Side-chain swaps in a nanobody against a helix-turn-helix protein

The target was a helix-turn-helix domain-containing protein from Pseudomonadota.

Target sequence: MSVLGHLARNVRDRRQQQGWSQEGLAEHAGLHRTYVSGIEREKRNPTVTVVERLAGALETRPCCLLCPCAPRDEPRSCACAASNEAS

Starting nanobody, numbered sequentially along the chain: EVQLVESGGGLVQAGGSLRLSCAASGSISSILMMGWYRQAPGKQRVVVASIFGGVDTEYSNSVKGRFTISRDNAKNTVYLQMNSLKPEDTAVYYCWLMDYSEREYWGQGTQVTVSS

Folding the sequences together gives this model.
Amino acid sequence: MSVLGHLARNVRDRRQQQGWSQEGLAEHAGLHRTYVSGIEREKRNPTVTVVERLAGALETRPCCLLCPCAPRDEPRSCACAASNEAS
Amino acid sequence: EVQLVESGGGLVQAGGSLRLSCAASGSISSILMMGWYRQAPGKQRVVVASIFGGVDTEYSNSVKGRFTISRDNAKNTVYLQMNSLKPEDTAVYYCWLMDYSEREYWGQGTQVTVSS
Repeated sequence: MSVLGHLARNVRDRRQQQGWSQEGLAEHAGLHRTYVSGIEREKRNPTVTVVERLAGALETRPCCLLCPCAPRDEPRSCACAASNEAS
Repeated sequence: EVQLVESGGGLVQAGGSLRLSCAASGSISSILMMGWYRQAPGKQRVVVASIFGGVDTEYSNSVKGRFTISRDNAKNTVYLQMNSLKPEDTAVYYCWLMDYSEREYWGQGTQVTVSS
């Protein structure tokens, strides 16, 4: 899975954990719903500053959006460098 | 490189209307989407309206039904028609653009003041 695939999954999972539609995330991040949909479908290659804006809206850090971690089941700190995804 | 110039701001009474314009100069083929943000005193800059691909419009809930975004592709200009203005619409309004490299550009801002 590419870094765009990790981004797409992490954005979708964290958005769903917040109970937000793509339109809801787009409003919080100051983006368009079609652009957010494109990110989740791997149709976009956002800049690091856009990733930072998404992370801010989702109340997480940019590294947590780019990592291979899958926080779908519950929120936790980003620990991709420590291999905590297996714990 | 893209440069954005806003115009059309000013003072208006509640219930009135204003039309903001933002002219983009530079490479026209690189524009992915355009939009308008606003920043009230002491608050964060937030999106008001955006247009993706020239036709796909979106609005924040606070302005739906009152504001209309449109784009004139021939002039590389985006507009924000603001109707039924309220004092809470008072802010600096910024034009915003994302190019096909997904880089963002901002205008200098234009003040909109809505008095009662």

All structures and effects on binding were computed predictions, and none was measured.

Swapping aspartate 56 to asparagine, in the binder's CDR2, made predicted binding deteriorate sharply. Asp56 had formed a salt bridge with target Arg33, hydrogen-bonded to Thr34 and held His32 through packing and a backbone hydrogen bond. The mutant could not be placed reliably on the target. Asparagine has nearly the same shape but no charge, which suggested that the pairing with Arg33 mattered.

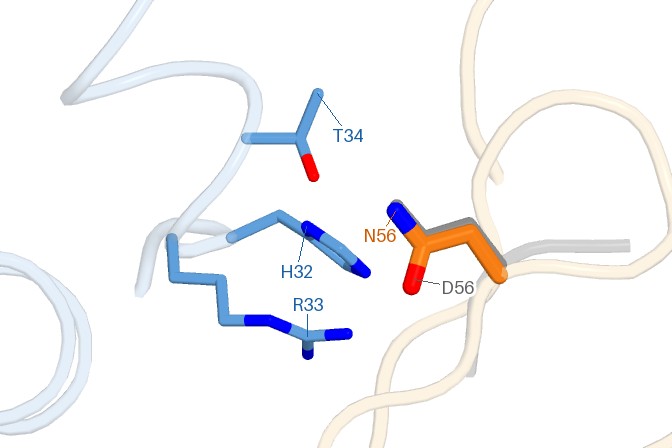
Aspartate 56 to asparagine, overlaid on the parent pose near target His32, Arg33 and Thr34, with the old side chain gray, the new one orange and target residues blue. Throughout, dashed lines are the polar contacts of just the one model drawn; the text follows the consensus of the predictions, so the two can differ.

Tyrosine 100 to lysine was tried in CDR3, and modelled binding rose. Neither residue made a lasting contact with the target, so the contacts did not explain the gain. This mutant became the parent sequence.

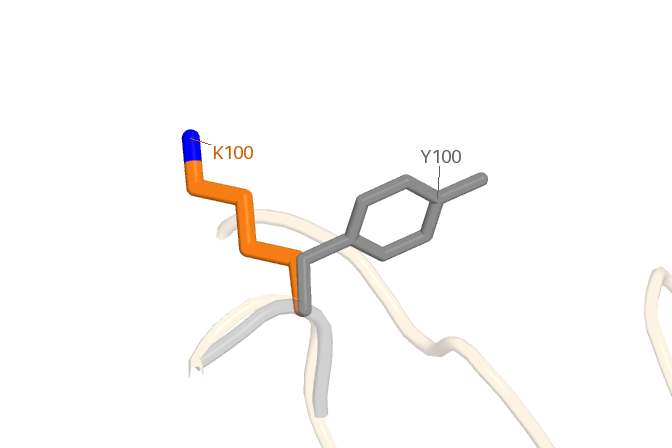
Tyrosine 100 to lysine, with no target residue near enough to be drawn.

The predicted effect of glutamate 102 to aspartate, also in CDR3, was favorable. The shorter acid kept the salt bridge with target Arg44, the hydrogen bond to Tyr35 and the packing against Tyr35 and Asn45. It gave up packing on Arg44 and a hydrogen bond to the Asn45 backbone, but now lay against Pro46. Elsewhere, the backbone of binder Lys100 gained a hydrogen bond to Arg44, while binder Lys64 lost its salt bridge with target Glu23. The shorter side chain may have let CDR3 settle closer to the target loop while preserving the charge pair. Asp102 was carried forward.

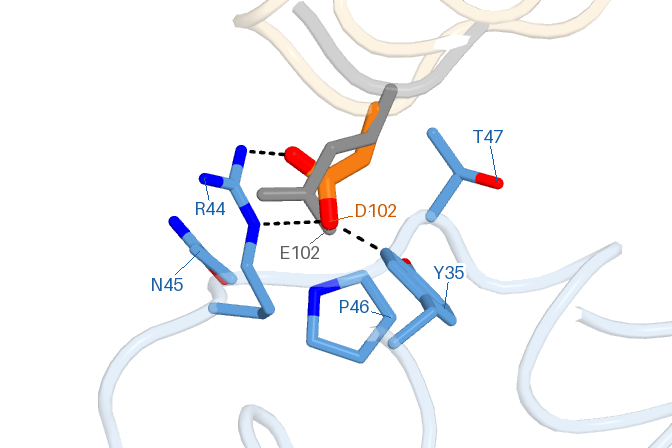
Glutamate 102 to aspartate, beside target Tyr35, Arg44, Asn45, Pro46 and Thr47.

With threonine 57 changed to asparagine in CDR2, binding would probably have been unaffected. Both small polar residues only grazed target His32 and Arg33, leaving little for the swap to alter. The parent sequence kept Thr57.

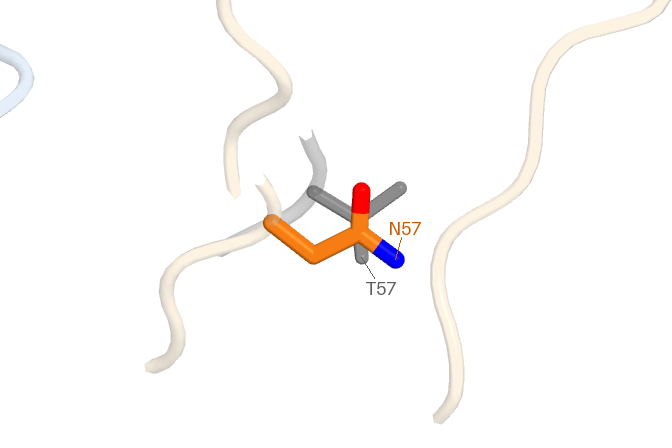
Threonine 57 to asparagine, with no target residue in drawing range.

Aspartate 102 to tryptophan appeared to leave predicted affinity far lower, and no dependable complex emerged. An indole cannot replace the salt bridge to target Arg44, and it was probably too bulky for the site that aspartate occupied among Tyr35, Asn45 and Pro46.

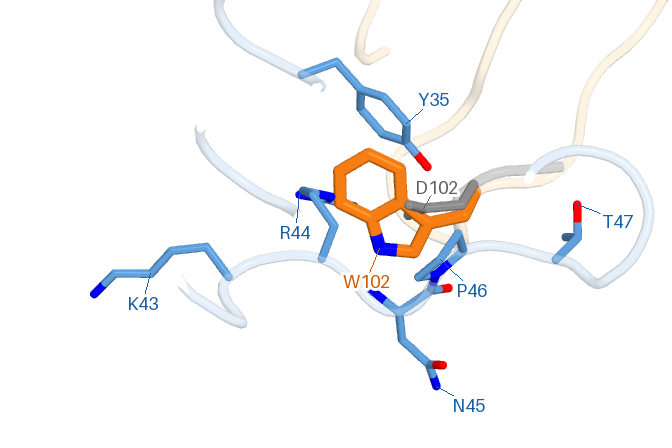
Aspartate 102 to tryptophan, overlaid on the parent pose near target Tyr35, Arg44, Asn45 and Pro46.

Carrying phenylalanine 52 to leucine in CDR2 and glutamate 104 to phenylalanine in CDR3, the nanobody was predicted to be a much weaker binder than the parent sequence. Phe52 had rested against target His32, Thr34 and Tyr35, while Glu104 had lain against Val50 and formed a salt bridge with Arg53. The mutant's position on the target was uncertain. It lacked both an aromatic ring at 52 and a charge at 104, and the loss could not be divided between them.

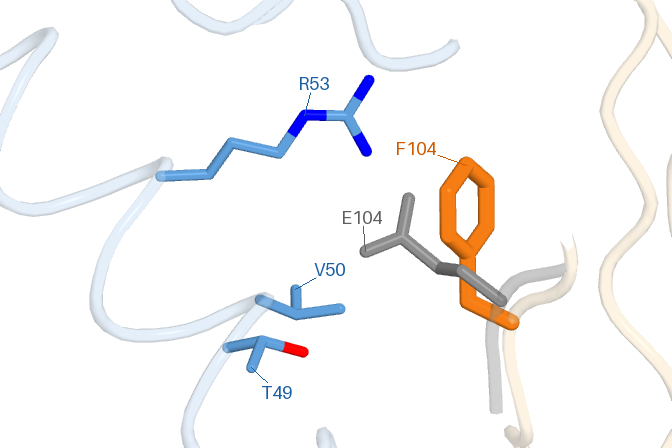
Glutamate 104 to phenylalanine, overlaid on the parent pose near target Thr49, Val50 and Arg53.

For glutamate 104 to leucine alone, the result was a large deterioration in computed binding. Leucine still packed against target Val50 and also lay along Arg53, but the salt bridge was gone. New packing of binder Met33 on target Leu31 and a hydrogen bond from the Asp102 backbone to target Thr47 did not compensate. Nonpolar contact thus seemed a poor substitute for an acid opposite Arg53.

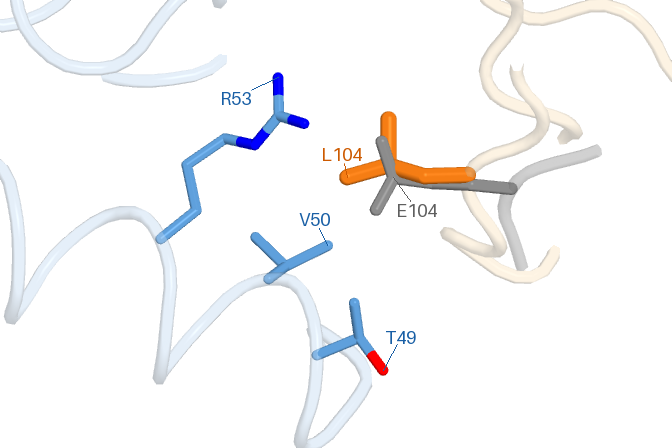
Glutamate 104 to leucine, beside target Thr49, Val50 and Arg53.

When glutamate 104 to histidine was tried, modelled binding dropped steeply, and no trustworthy pose was found. Histidine can form hydrogen bonds but is mostly uncharged at neutral pH. Taken with the leucine mutant, this suggested that target Arg53 needed a negative partner and that polarity alone was insufficient.

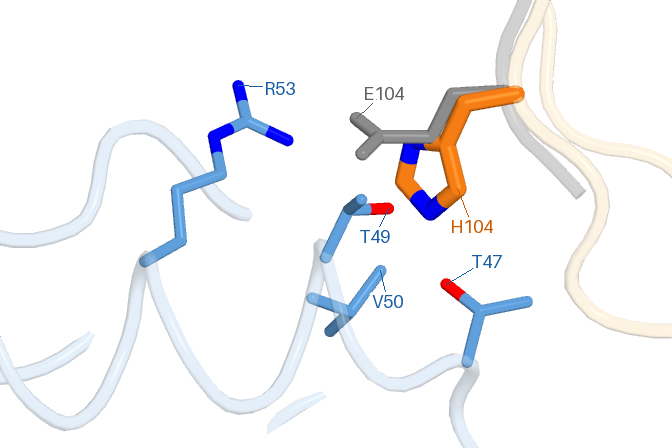
Glutamate 104 to histidine, overlaid on the parent pose near target Thr47, Thr49, Val50 and Arg53.

The combined effect of serine 50 to threonine and phenylalanine 52 to leucine, both in CDR2, was predicted to be unfavorable. Ser50 had only brushed target His32, whereas Thr50 packed against it and formed a hydrogen bond. Leu52, however, maintained none of the phenylalanine's contacts with His32, Thr34 and Tyr35. Binder Asp56 also lost its hold on His32 and its salt bridge with Arg33. The loop may have shifted without the ring to support it, although either swap could have contributed.

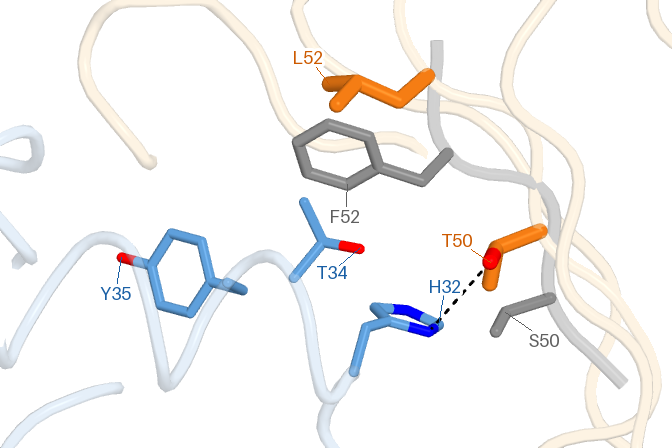
Serine 50 to threonine and phenylalanine 52 to leucine, beside target His32, Thr34 and Tyr35.

Changing aspartate 102 to phenylalanine would probably have compromised binding severely. As with tryptophan, the mutant had no well-defined placement. A phenyl ring can neither hydrogen-bond to target Tyr35 as the acid did nor pair with the charge of Arg44, and the nearby tyrosine ring apparently did not make the site suitable for an aromatic residue.

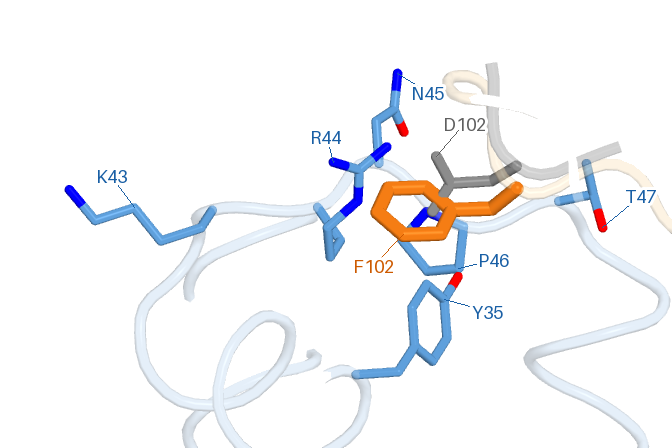
Aspartate 102 to phenylalanine, overlaid on the parent pose near target Tyr35, Arg44, Asn45 and Pro46.

Leucine 32 to isoleucine in CDR1, together with lysine 100 to arginine, seemed to leave predicted affinity about where it was. Ile32 kept the packing against target Tyr35 but no longer reached Arg44. Arg100 made the same hydrogen bond to Arg44 as Lys100, through the backbone that both share. These conservative swaps were tolerated as a pair but were not adopted.

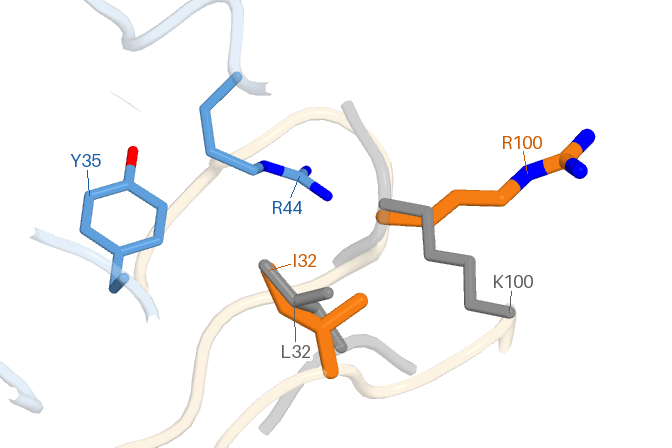
Leucine 32 to isoleucine and lysine 100 to arginine, beside target Tyr35 and Arg44.

With leucine 32 to tryptophan and aspartate 102 to threonine, the mutant was probably a far weaker binder than the parent sequence. Both original residues had contacted target Tyr35 and Arg44, and without them the complex could not be modelled with confidence. Threonine is small but neutral, so the result fitted a need for charge at 102. Crowding by Trp32 was also plausible, and the two effects could not be separated.

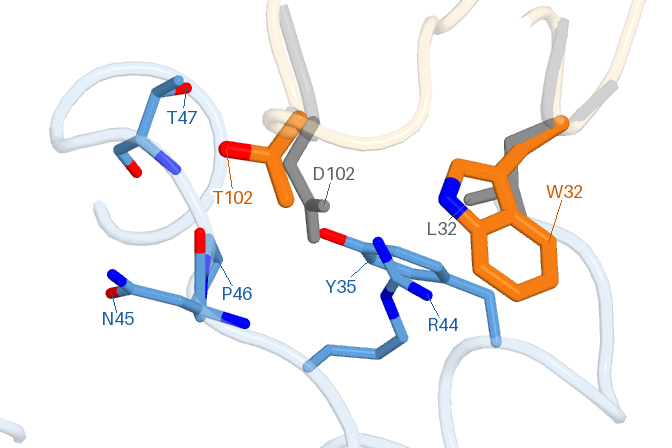
Leucine 32 to tryptophan and aspartate 102 to threonine, overlaid on the parent pose near target Tyr35, Arg44, Asn45, Pro46 and Thr47.

The outcome for glutamate 58 to glutamine in CDR2, combined with serine 101 to asparagine in CDR3, was an improvement in predicted binding. Gln58 replaced the salt bridge and packing with target Arg33 by a hydrogen bond, while still touching His32 and bonding to the Arg33 backbone. It added a hydrogen bond to the Leu31 backbone and packed against Glu23. The backbone of binder Thr57 also bonded to Arg33, as it had in the starting design.

In that starting design, Glu58 had sat close to the like charge of target Glu23. A neutral amide avoids such repulsion and can donate hydrogen bonds, which may explain the gain. Position 101 stayed peripheral, with serine skimming target Asn45 and Thr47 and asparagine only Thr47. Neither swap was tested alone, and both entered the parent sequence.

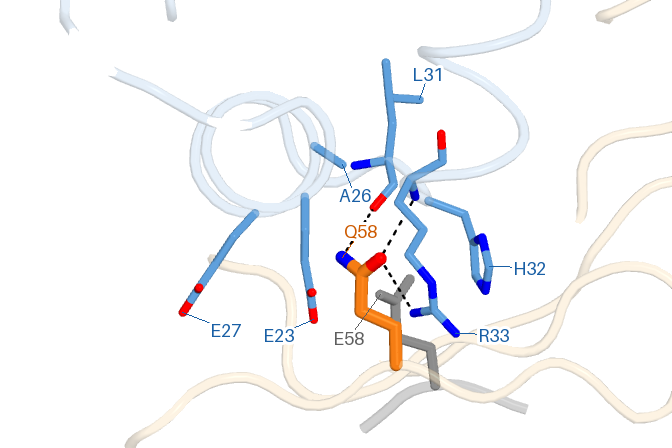
Glutamate 58 to glutamine, beside target Glu23, Ala26, Glu27, Leu31, His32 and Arg33.

Isoleucine 51 to phenylalanine was tried in CDR2, and computed binding fell. Both residues had only marginal contact with target His32. Binder Met33 gained packing against His32, but Gln58 lost its hydrogen bond to the Leu31 backbone. The larger side chain may therefore have acted indirectly, by disturbing the arrangement of the loop.

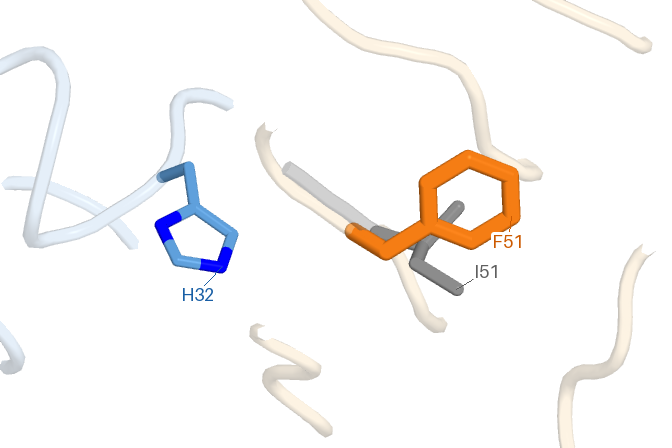
Isoleucine 51 to phenylalanine, near target His32.

The modelled effect of methionine 33 to isoleucine, in CDR1, was essentially null. Both side chains packed against target Tyr35, suggesting that a medium-sized hydrophobic residue sufficed there, whether branched or not. Met33 was retained.

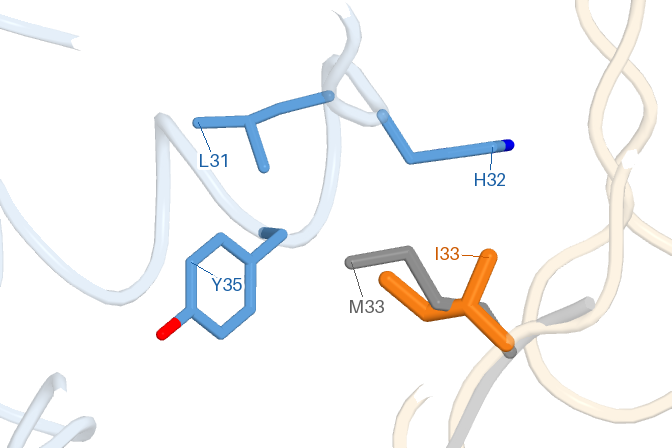
Methionine 33 to isoleucine, beside target Leu31, His32 and Tyr35.

Swapping aspartate 56 to glutamate and glutamine 58 to glycine would be expected to impair binding. Glu56 kept the backbone hydrogen bond to target His32 and the bond to Thr34, but lost the packing on His32 and, despite its charge, the salt bridge with Arg33. Gly58 gave up the glutamine's contacts with Glu23, Leu31 and Arg33 and scarcely reached His32. Binder Thr57 also released Arg33. The loss of the network around this arginine was the likely cause, though neither swap could be singled out.

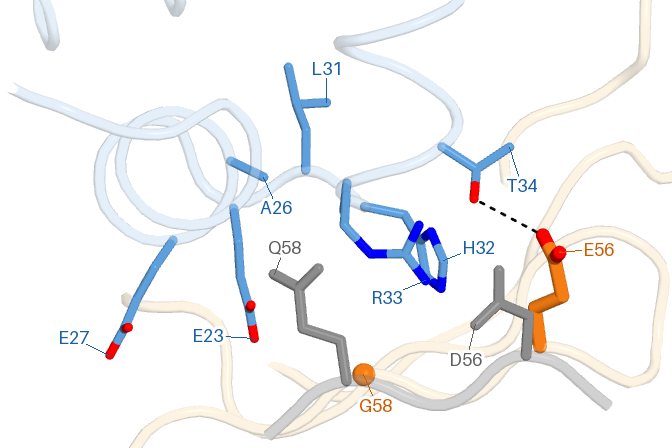
Aspartate 56 to glutamate and glutamine 58 to glycine, beside target Glu23, Leu31, His32, Arg33 and Thr34.

Arginine 103 to leucine, in CDR3, appeared to leave computed affinity much as it was. Although the position lies between Asp102 and Glu104, either side chain made only glancing contact with target Thr47, which probably explained why its charge mattered little. The parent sequence kept Arg103.

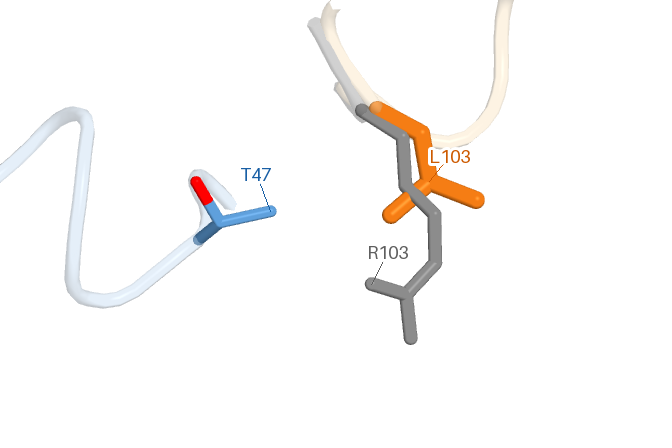
Arginine 103 to leucine, near target Thr47.

Carrying phenylalanine 52 to valine, the mutant was expected to bind more weakly than the parent sequence. Valine still touched target His32 but fell short of Thr34 and Tyr35. Binder Asp56 lost its hydrogen bond to Thr34, and Gln58 lost its bond to the Arg33 side chain. In line with the leucine mutants, this suggested that the broad ring both covered the target surface and helped position nearby polar residues.

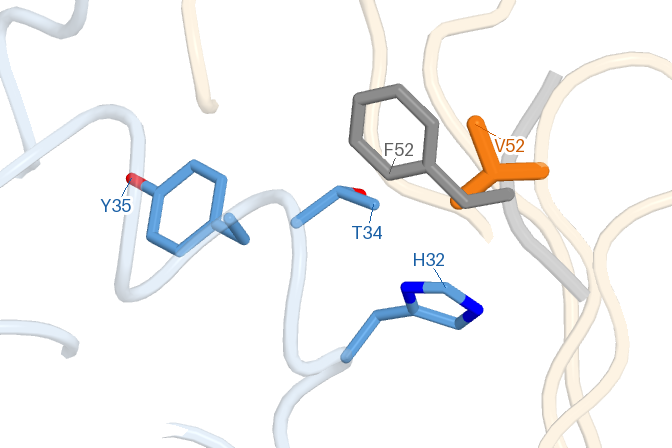
Phenylalanine 52 to valine, beside target His32, Thr34 and Tyr35.

The best design overall combined glutamate 58 to glutamine, tyrosine 100 to lysine, serine 101 to asparagine and glutamate 102 to aspartate. It was predicted to bind far better than the starting nanobody, with moderate confidence in the modelled interface.

Final sequence: EVQLVESGGGLVQAGGSLRLSCAASGSISSILMMGWYRQAPGKQRVVVASIFGGVDTQYSNSVKGRFTISRDNAKNTVYLQMNSLKPEDTAVYYCWLMDKNDREYWGQGTQVTVSS

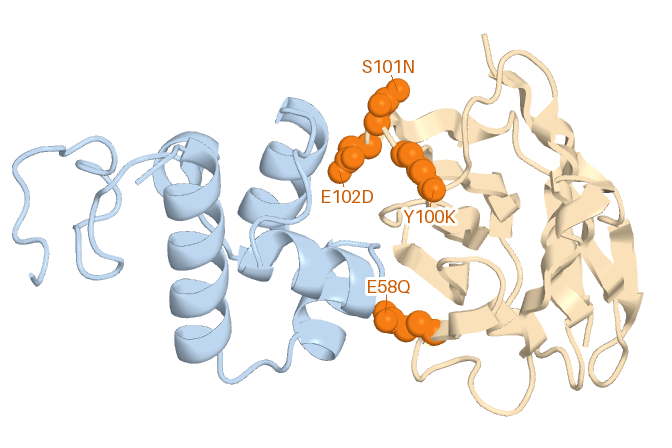
The final complex, with the target pale blue, the binder pale orange and the side chains that differ from the start shown as orange spheres.

The predictions favored a binder that met the target's arginines with well-placed acids: Asp56 at Arg33, Asp102 at Arg44 and Glu104 at Arg53. Length mattered as well as charge, since aspartate outperformed glutamate at 102. At binder position 58, near target Glu23, the favored design had a neutral glutamine that bonded to the backbone of Leu31 and Arg33.

Nonpolar contact centered on target Tyr35. The predictions favored phenylalanine at binder position 52, spanning His32, Thr34 and Tyr35, and tolerated medium-sized hydrophobic residues at 32 and 33. Binder Met98 also packed on Tyr35, while framework Tyr37, Val47 and Asn61 between them contacted target Glu27, Gly30 and Arg53, but none of these binder residues was varied. Lysine was preferred to tyrosine at 100 for reasons that remained unclear, and positions 57 and 103 accepted the swaps tried. The changes to avoid, according to the predictions, were removing the charge at 56, 102 or 104, placing an aromatic ring at 51 or 102, and replacing Phe52 with a smaller aliphatic side chain.